# Reshaping a nanobody against a DUF982 protein

The starting design is a nanobody that sits with its framework and second binding loop against the helices of a DUF982 domain-containing protein.

Target sequence: MNEIIDVKFKMLWNAPVCVAVGGRFTSLVNGPEDAIHFLSVRWPSERGSYYVEAKEKCLAAVSHRATLEAAREAFVMACLEARLIPDDGYVW

Starting nanobody: QLQLVESGGGLVQAGGSLRLSCTASGSTEHQGWFRQGPGKEREFVAVINWENGRKYYVDSVKGRFTISRDNAKNTLYLQMNSLKSEDTAVYYCAASHGKKIRFPYWGKGTRVTVSS

Here is the predicted structure of the unmutated complex.
Amino acid sequence: MNEIIDVKFKMLWNAPVCVAVGGRFTSLVNGPEDAIHFLSVRWPSERGSYYVEAKEKCLAAVSHRATLEAAREAFVMACLEARLIPDDGYVW
Amino acid sequence: QLQLVESGGGLVQAGGSLRLSCTASGSTEHQGWFRQGPGKEREFVAVINWENGRKYYVDSVKGRFTISRDNAKNTLYLQMNSLKSEDTAVYYCAASHGKKIRFPYWGKGTRVTVSS
């Protein structure tokens, strides 16, 4: 299919965050835009202080007001708070 | 492979203090303390990122617990003050390599019991 692709610069983390819901791996979150979607639409848990920080930091990263690494770290902390990181400590 | 050994657990009265230690066999970039109380899921307690010096605490322990490290001894500490019965758990030291905050390396745990 030869069409003009609407190229938006999607911001990507060097390493995605692997998210496990209900103890099962469910998705890879590849950057702050993916994270905002997951936080806003797919968040399965109570929303604590790290949830709030992650949403703010990921929004700031999309607006170039925070670094990608700061947003990733904030999102990982929200996932730790919500127990969305696999218990075995490994991600494939 | 990285090995982690916890110590410092025990029985303590509510309002008391304990200091947990975790000695690592090699270098780490992220380290943390997790705990699992009776009949509960394991939860993060405190995490430190050595690259930027940032420390993170679960809300229920903020102001009471302090994570720190002695680099010369390659030992991670958790100072636990104003202990509550809800802090009763097995405490685990965990560590990672690289810039990811994931914890593939875990110790065997040290038990903390807080009595009323």
């Amino acid at each position: 299919m030869n069409e003009i692709i609407d190229v938006k610069f999607k911001m990507l983390w060097n390493a995605p965050v692997c998210v496990a819901v209900g103890g099962r791996f469910t998705s890879l979150v590849n950057g702050p835009e993916d994270a905002i979607h997951f936080l806003s639409v797919r968040w399965p848990s109570e929303r604590g202080s790290y949830y709030v920080e992650a949403k703010e930091k990921c929004l700031a990263a999309v607006s170039h007001r925070a670094t990608l690494e700061a947003a990733r770290e904030a999102f990982v902390m929200a996932c730790l708070e919500a127990r969305l990181i696999p218990d075995d400590g490994y991600v494939w | 492979q990285l090995q982690l050994v916890e110590s410092g657990g025990g029985l303590v009265q509510a309002g008391g203090s304990l200091r947990l230690s975790c000695t690592a066999s090699g270098s780490t970039e992220h380290q943390g303390w997790f705990r699992q109380g009776p009949g509960k899921e394991r939860e993060f307690v405190a995490v430190i990122n050595w690259e930027n010096g940032r420390k993170y605490y679960v809300d229920s322990v903020k102001g009471r617990f302090t994570i720190s490290r002695d680099n010369a001894k390659n030992t991670l500490y958790l100072q636990m003050n104003s202990l509550k019965s809800e802090d009763t758990a097995v405490y685990y030291c965990a560590a990672s390599h690289g810039k990811k905050i994931r914890f593939p390396y875990w110790g065997k745990g040290t038990r903390v019991t807080v009595s009323s």

Every structure and outcome here is a computed prediction, with no binding measured. Numbering runs sequentially along each chain, not by an antibody scheme.

Binder Phe34, Phe44, Val47 and Tyr56 cover a hydrophobic patch formed by target Tyr50, Met77 and Leu80. Beside it, target Glu73 accepts hydrogen bonds from binder Asn49, Asn52 and Tyr56. Each round makes replacements in the best nanobody so far, the parent, and is judged against it.

## What comes of Tyr56 to Ile, Lys99 to Gln and Lys100 to Phe?

They are predicted to destabilize the complex severely, leaving no reliable pose. Neither lysine has a steady contact, so the likely cause is Ile56, which lacks tyrosine's broad ring and its hydrogen bond to target Glu73.

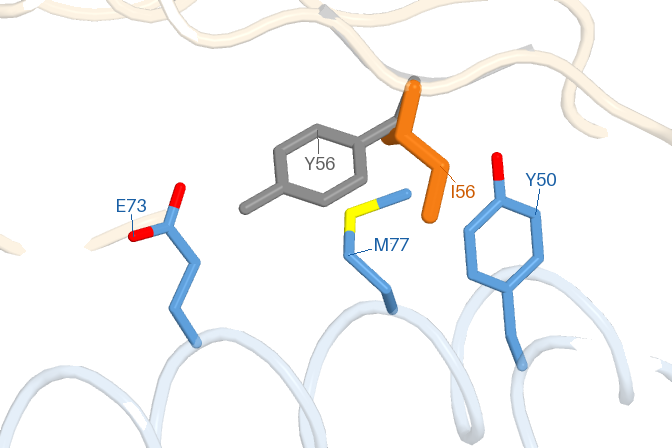
Tyr56 to Ile overlaid on the parent's pose, with the old side chain gray, the new one orange, and target Tyr50, Glu73 and Met77 blue. Dashes in these pictures mark polar contacts in a single prediction; the text follows the consensus of the predictions, so the two can differ.

## How do Arg54 to Phe and Tyr56 to Phe fare?

The pair is predicted to destabilize the complex greatly, and placement becomes uncertain. Phe56 keeps the ring but loses the hydroxyl, while Phe54 removes a positive charge near target Glu73. Either could leave that acid poorly partnered.

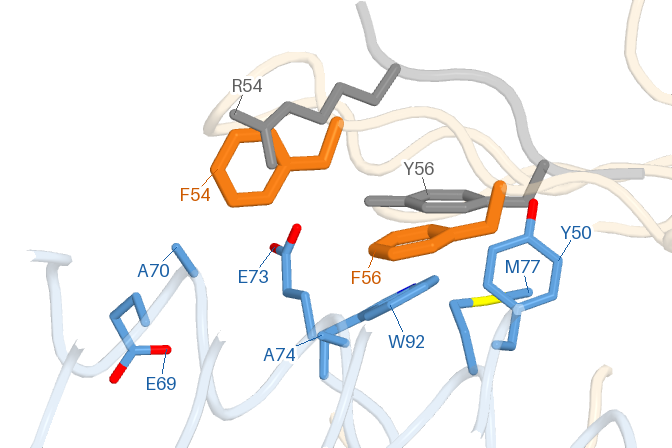
Tyr56 to Phe and Arg54 to Phe near target Tyr50, Glu73 and Met77.

## What about Lys55 to Met, Lys99 to Pro and Ile101 to Val?

Predicted stability hardly moves. Ile101 only grazes target Arg72, whereas Val101 rests against target Val76 and Trp92, with no net benefit. The other two positions make little contact before or after.

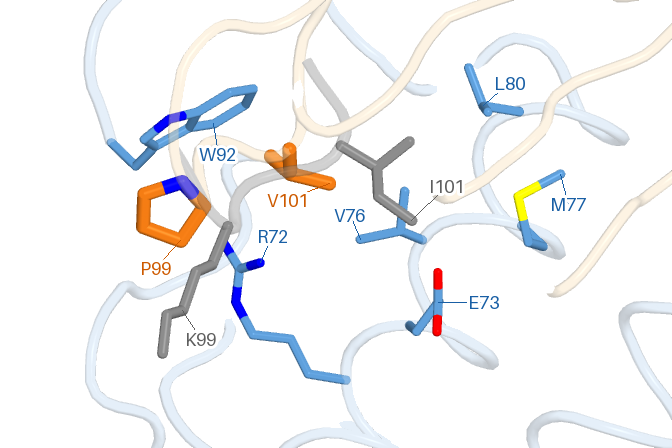
Ile101 to Val and Lys99 to Pro near target Arg72, Val76 and Trp92.

## What follows Val47 to Leu, Tyr56 to Trp and Ile101 to Gly?

This set is predicted to destabilize the complex, and no dependable pose emerges. Val47 and Tyr56 both lie against target Met77, so enlarging them together may crowd it. Glycine may also loosen the third binding loop.

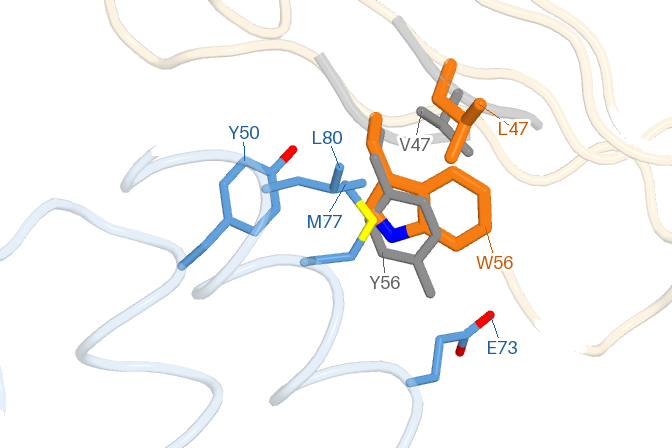
Tyr56 to Trp and Val47 to Leu beside target Tyr50, Met77 and Leu80.

## What do Asn49 to Asp and Arg54 to Asn do?

A large destabilization is predicted, with no trustworthy pose. Asp49 turns a hydrogen bond donor to target Glu73 into a negative neighbour just as Arg54's positive charge disappears, making repulsion plausible.

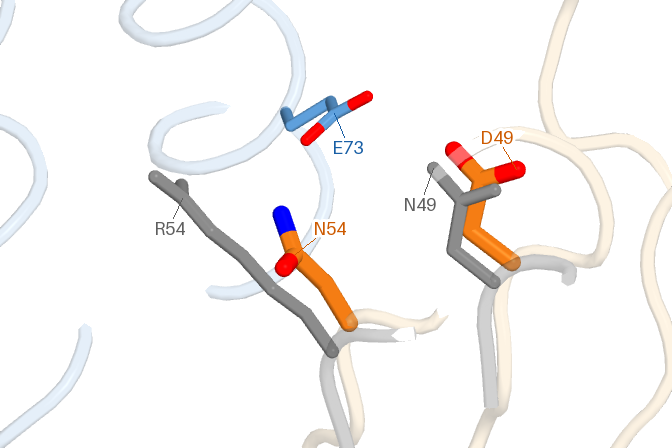
Asn49 to Asp and Arg54 to Asn around target Glu73.

## How about Tyr56 to Trp and Pro104 to Leu?

The complex is predicted to be about as stable, in a shifted pose. Trp56 keeps tyrosine's packing partners, and Leu104 skims target Gly89 and Tyr90. Target Glu73 loses hydrogen bonds from binder positions 56 and 52 but gains one from His30, which may compensate.

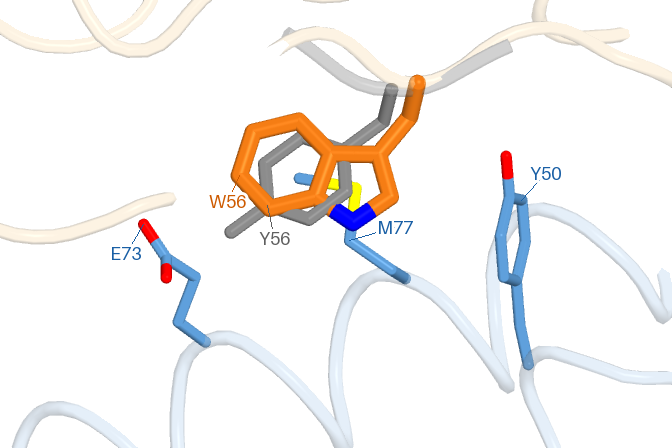
Tyr56 to Trp against target Tyr50, Glu73 and Met77.

## What happens with Tyr56 to Met and Phe103 to Leu?

Together they are predicted to destabilize the complex sharply, with no settled placement. Phe103 merely brushes target Gly89, so suspicion falls on Met56, which offers neither a flat ring nor a hydroxyl.

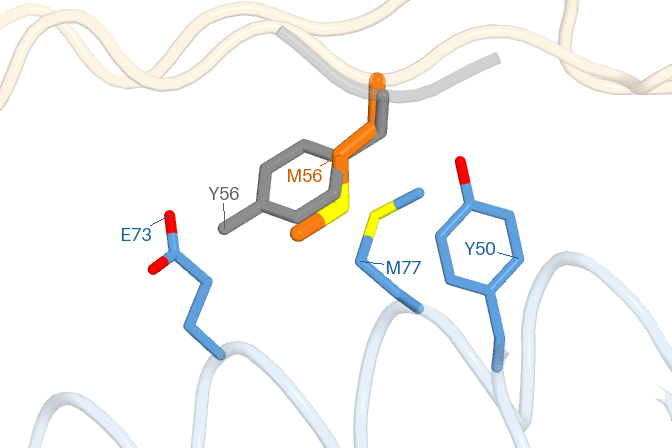
Tyr56 to Met beside target Tyr50, Glu73 and Met77.

## Where do Tyr56 to Asp, Lys100 to Thr and Pro104 to Gly lead?

The prediction is a far less stable complex without a reliable pose. Of the three original residues, only Tyr56 has steady contacts. Aspartate there probably uncovers target Tyr50 and Met77 while repelling Glu73.

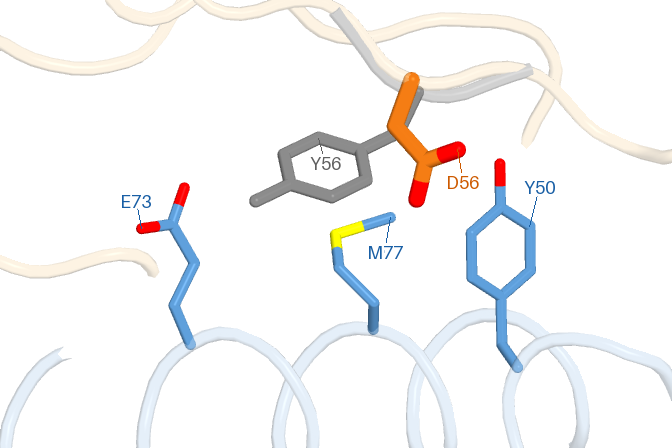
Tyr56 to Asp overlaid on the parent's pose, with target Tyr50, Glu73 and Met77.

## What comes of Val47 to Pro, Arg54 to Leu and Tyr56 to Ile?

These are predicted to destabilize the complex heavily, leaving its arrangement uncertain. Two polar neighbours of target Glu73 turn hydrophobic, and proline may distort the binder strand facing target Met77. Their effects cannot be separated.

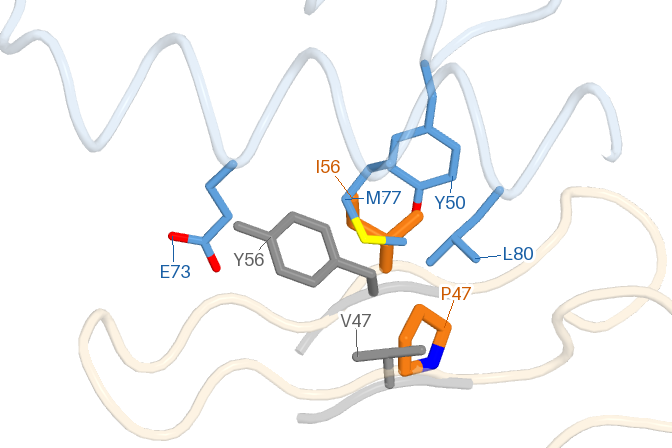
Tyr56 to Ile and Val47 to Pro overlaid on the parent's pose, with target Tyr50, Glu73, Met77 and Leu80.

## How do His30 to Tyr and Phe103 to Tyr fare?

The pair is predicted to stabilize the complex, and this design becomes the parent. His30 has no steady contact, but the longer Tyr30 lies against target Glu73 and hydrogen-bonds to it. Tyr103 makes no lasting contact, so Tyr30 is the likelier contributor, though neither is tested alone. The salt bridge to target Arg83 passes from binder Glu41 to Glu43.

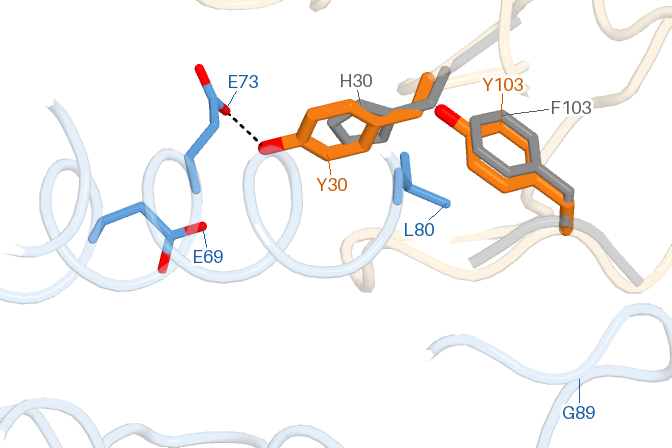
Phe103 to Tyr and His30 to Tyr with target Glu73, Leu80 and Gly89.

## What about Tyr30 to Lys, Asn49 to Lys and Lys100 to Val?

This round is predicted to destabilize the complex. Lys49 forms a salt bridge with target Glu73, but the hydrogen bonds from Tyr30 and Asn49 go, and Lys30 only grazes target Trp92. Position 100 stays disengaged. One charge pair apparently cannot replace two well-placed neutral donors.

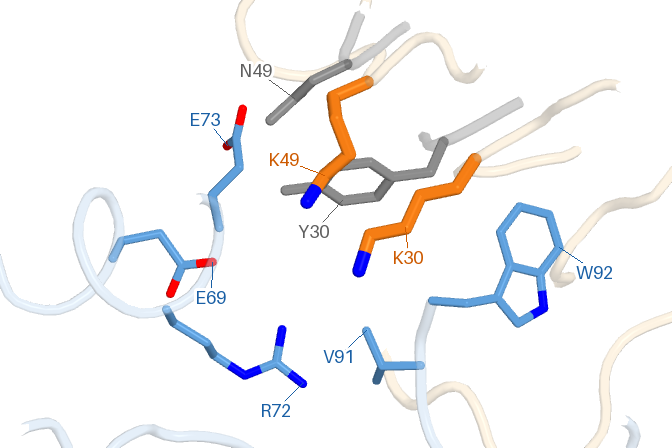
Tyr30 to Lys and Asn49 to Lys near target Glu73 and Trp92.

## What follows Arg54 to Asn, Tyr103 to Phe and Pro104 to Ser?

The trio is predicted to stabilize the complex, and all three are carried forward. Asn54 hydrogen-bonds to target Glu73, which arginine only brushed. The pose shifts, and the restored Phe103 nestles against target Leu80 and Ile85, with a backbone hydrogen bond to Pro86. Binder Lys99, Lys100 and Arg102 also gain contacts, while Glu43 loses its salt bridge.

Ser104 itself hardly meets the target. Since Phe103 did little in the starting design, removing the adjacent proline may free the loop to settle, although no variant isolates this.

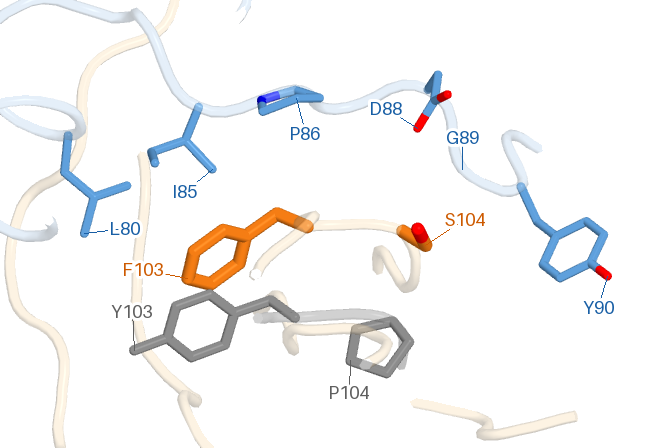
Tyr103 to Phe and Pro104 to Ser with target Leu80, Ile85 and Pro86.

## What do Asn52 to Lys and Arg102 to Phe do?

They are predicted to destabilize the complex. Lys52 trades a hydrogen bond to target Glu73 for a salt bridge to Glu69, and position 102 moves from target Pro86 to Ile85. Binder Phe103 loses its backbone bond, and Lys100 and Trp106 lose packing, so either site could be responsible.

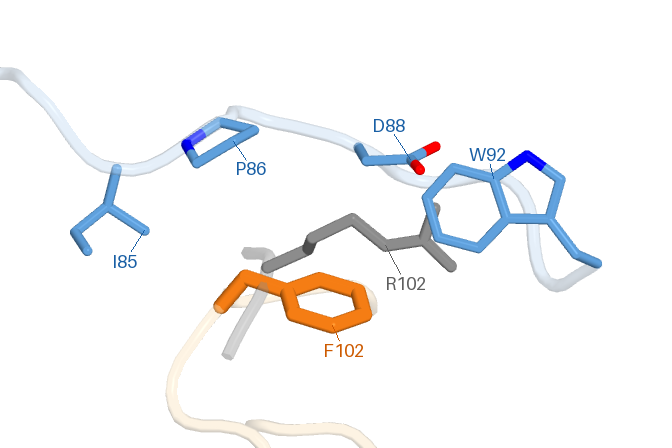
Arg102 to Phe beside target Ile85 and Pro86.

## What happens with Asn49 to Lys, Tyr56 to Arg and Tyr105 to Trp?

Strong destabilization is predicted. Arg56 still covers target Tyr50 and Met77 and forms a salt bridge with Glu73. However, Lys49 scarcely reaches that glutamate, and binder Tyr30 loses its bond to it. Position 105 remains uninvolved. Again, charge seems a poor substitute for the donor network.

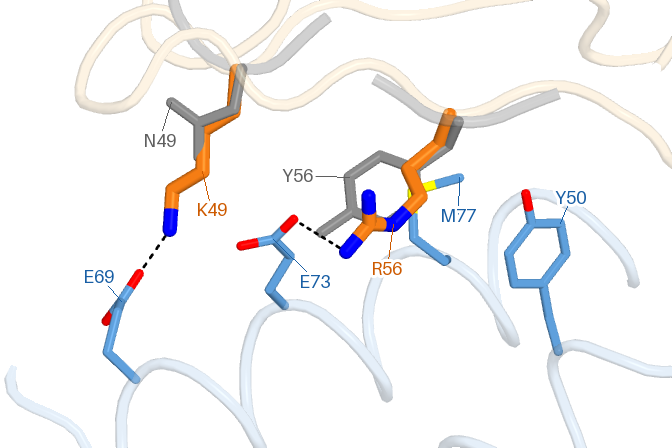
Tyr56 to Arg and Asn49 to Lys with target Tyr50, Glu73 and Met77.

## How about Glu29 to Tyr, Asn54 to Arg and Lys100 to Asn?

Predicted stability is essentially unchanged. Asn100 gives up lysine's packing against target Pro16 and Leu28 and its backbone bond to Cys18, and Arg54 drops the bond to target Glu73. Position 29 stays peripheral. New packing of binder Ile101 against target Val17 and Ile85 may offset the losses.

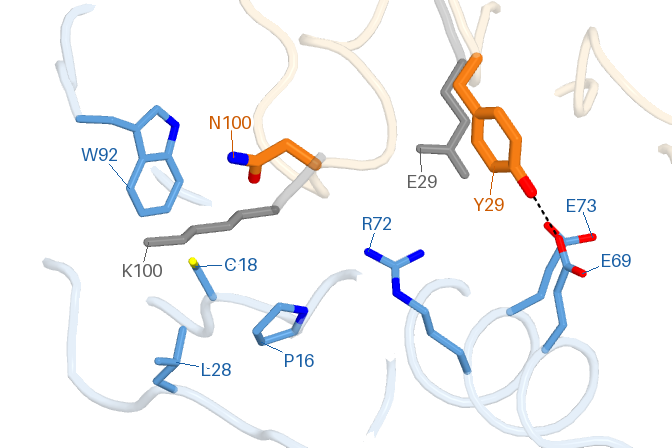
Lys100 to Asn and Glu29 to Tyr with target Pro16, Cys18, Leu28 and Arg72.

## Where do Glu51 to Arg, Asn54 to Arg and Lys100 to Asn lead?

The modelled complex is about as stable as the parent's. Arg54 swaps a hydrogen bond to target Glu73 for a salt bridge, and Asn100 keeps the backbone bond to target Cys18. Position 51 has no steady contact with either charge.

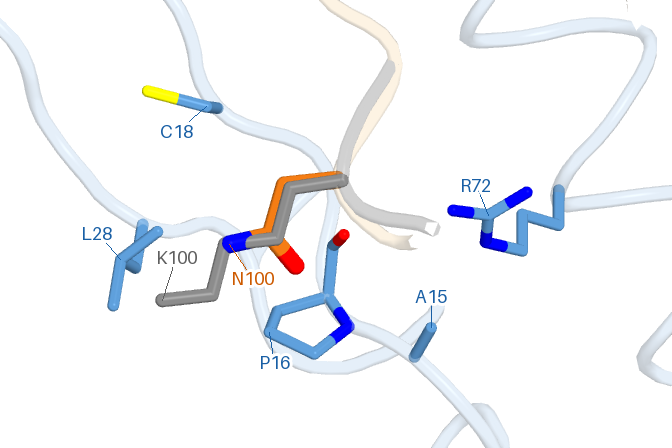
Lys100 to Asn near target Pro16, Cys18 and Leu28.

## What about Asn54 to Arg and Lys100 to Asn alone?

Predicted stability again holds level. Arg54 pairs with target Glu73, while Asn100 only skims lysine's former partners. This suggests that position 54 accepts either polar side chain and that Lys100's packing is dispensable.

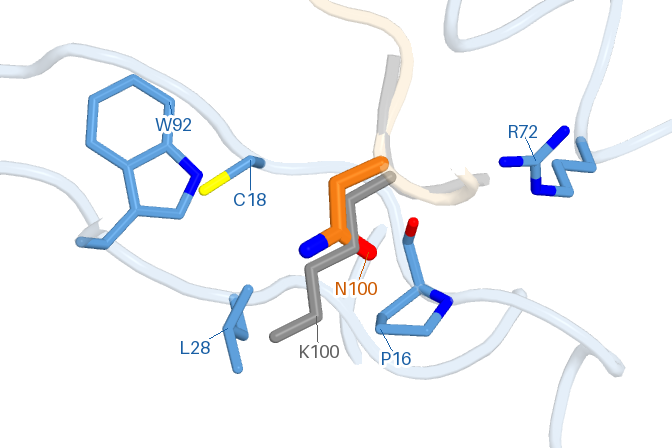
Lys100 to Asn with target Pro16, Cys18, Leu28 and Trp92.

## How do Glu29 to Tyr, Trp50 to Met and Lys100 to Asn fare?

Little change in stability is predicted. None of the new residues holds a contact, and binder Asn52 and Phe103 lose hydrogen bonds. The third loop may compensate, as Lys99 settles against target Ala15 and Ile101 against target Val17.

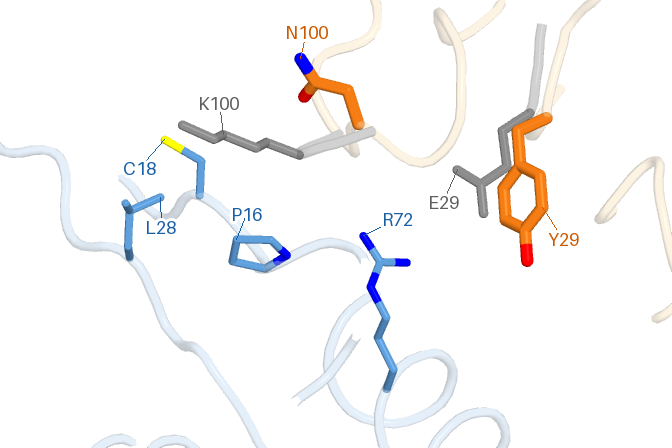
Lys100 to Asn and Glu29 to Tyr near target Pro16, Cys18, Leu28 and Arg72.

## What comes of Glu29 to Gln and Tyr30 to Gly?

The pair is predicted to leave stability much the same, so the parent stays. Gly30 loses tyrosine's contacts with target Glu73 and Val76, and Gln29 makes none. The pose shifts, bringing binder Val47, Asn49 and Tyr56 against target Trp92, which may make up the difference.

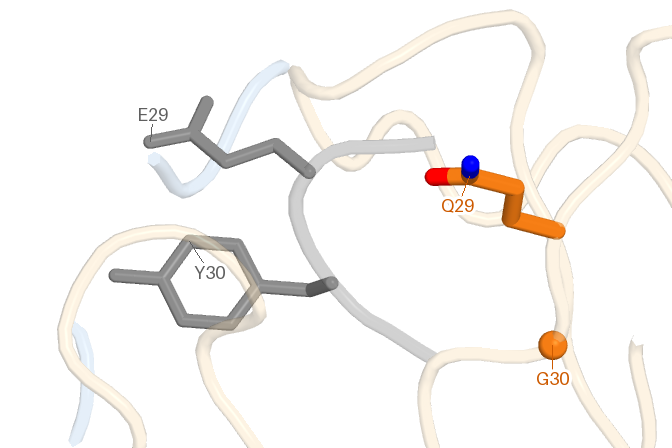
Tyr30 to Gly and Glu29 to Gln, with the parent overlaid on the new pose.

## The design with His30 to Tyr, Arg54 to Asn and Pro104 to Ser

The best design comes from round 12 and carries these three replacements, with position 103 back at phenylalanine. Its complex is predicted to be far more stable than the starting one, with moderate confidence in the interface.

Final nanobody: QLQLVESGGGLVQAGGSLRLSCTASGSTEYQGWFRQGPGKEREFVAVINWENGNKYYVDSVKGRFTISRDNAKNTLYLQMNSLKSEDTAVYYCAASHGKKIRFSYWGKGTRVTVSS

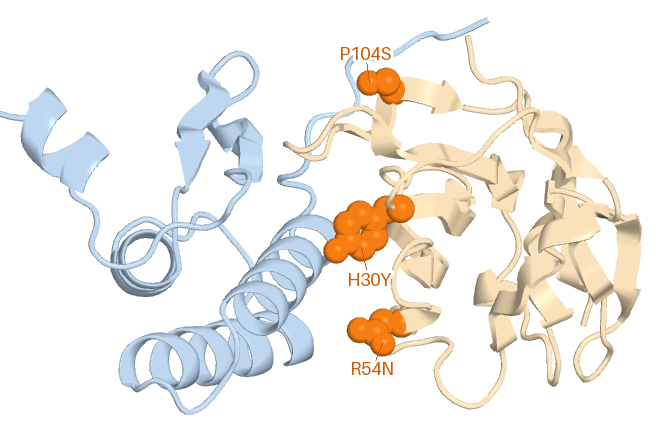
The final complex, with the target pale blue, the binder pale orange and side chains that differ from the start as orange spheres.

## What this target wants from a binder

The predictions favor hydrophobic cover for target Tyr50, Met77 and Leu80, supplied by binder Phe34, Phe44, Val47, Tyr56 and Phe103. Position 56 appears to suit an aromatic ring with a polar group: every variant replacing its tyrosine fares worse, except one carrying tryptophan.

Around target Glu73, they favor hydrogen bond donors at binder Tyr30, Asn49, Asn52, Asn54 and Tyr56, although arginine can serve at 54 and a shifted pose tolerates losing Tyr30. They also favor a third loop lying along target Ile85 and Pro86, seen with Phe103 followed by serine.

Binder positions 29, 51 and 100 look permissive. The replacements to avoid, each tested only alongside others, are charged residues at 49, lysine at 52, hydrophobic residues at 54 and non-aromatic residues at 56.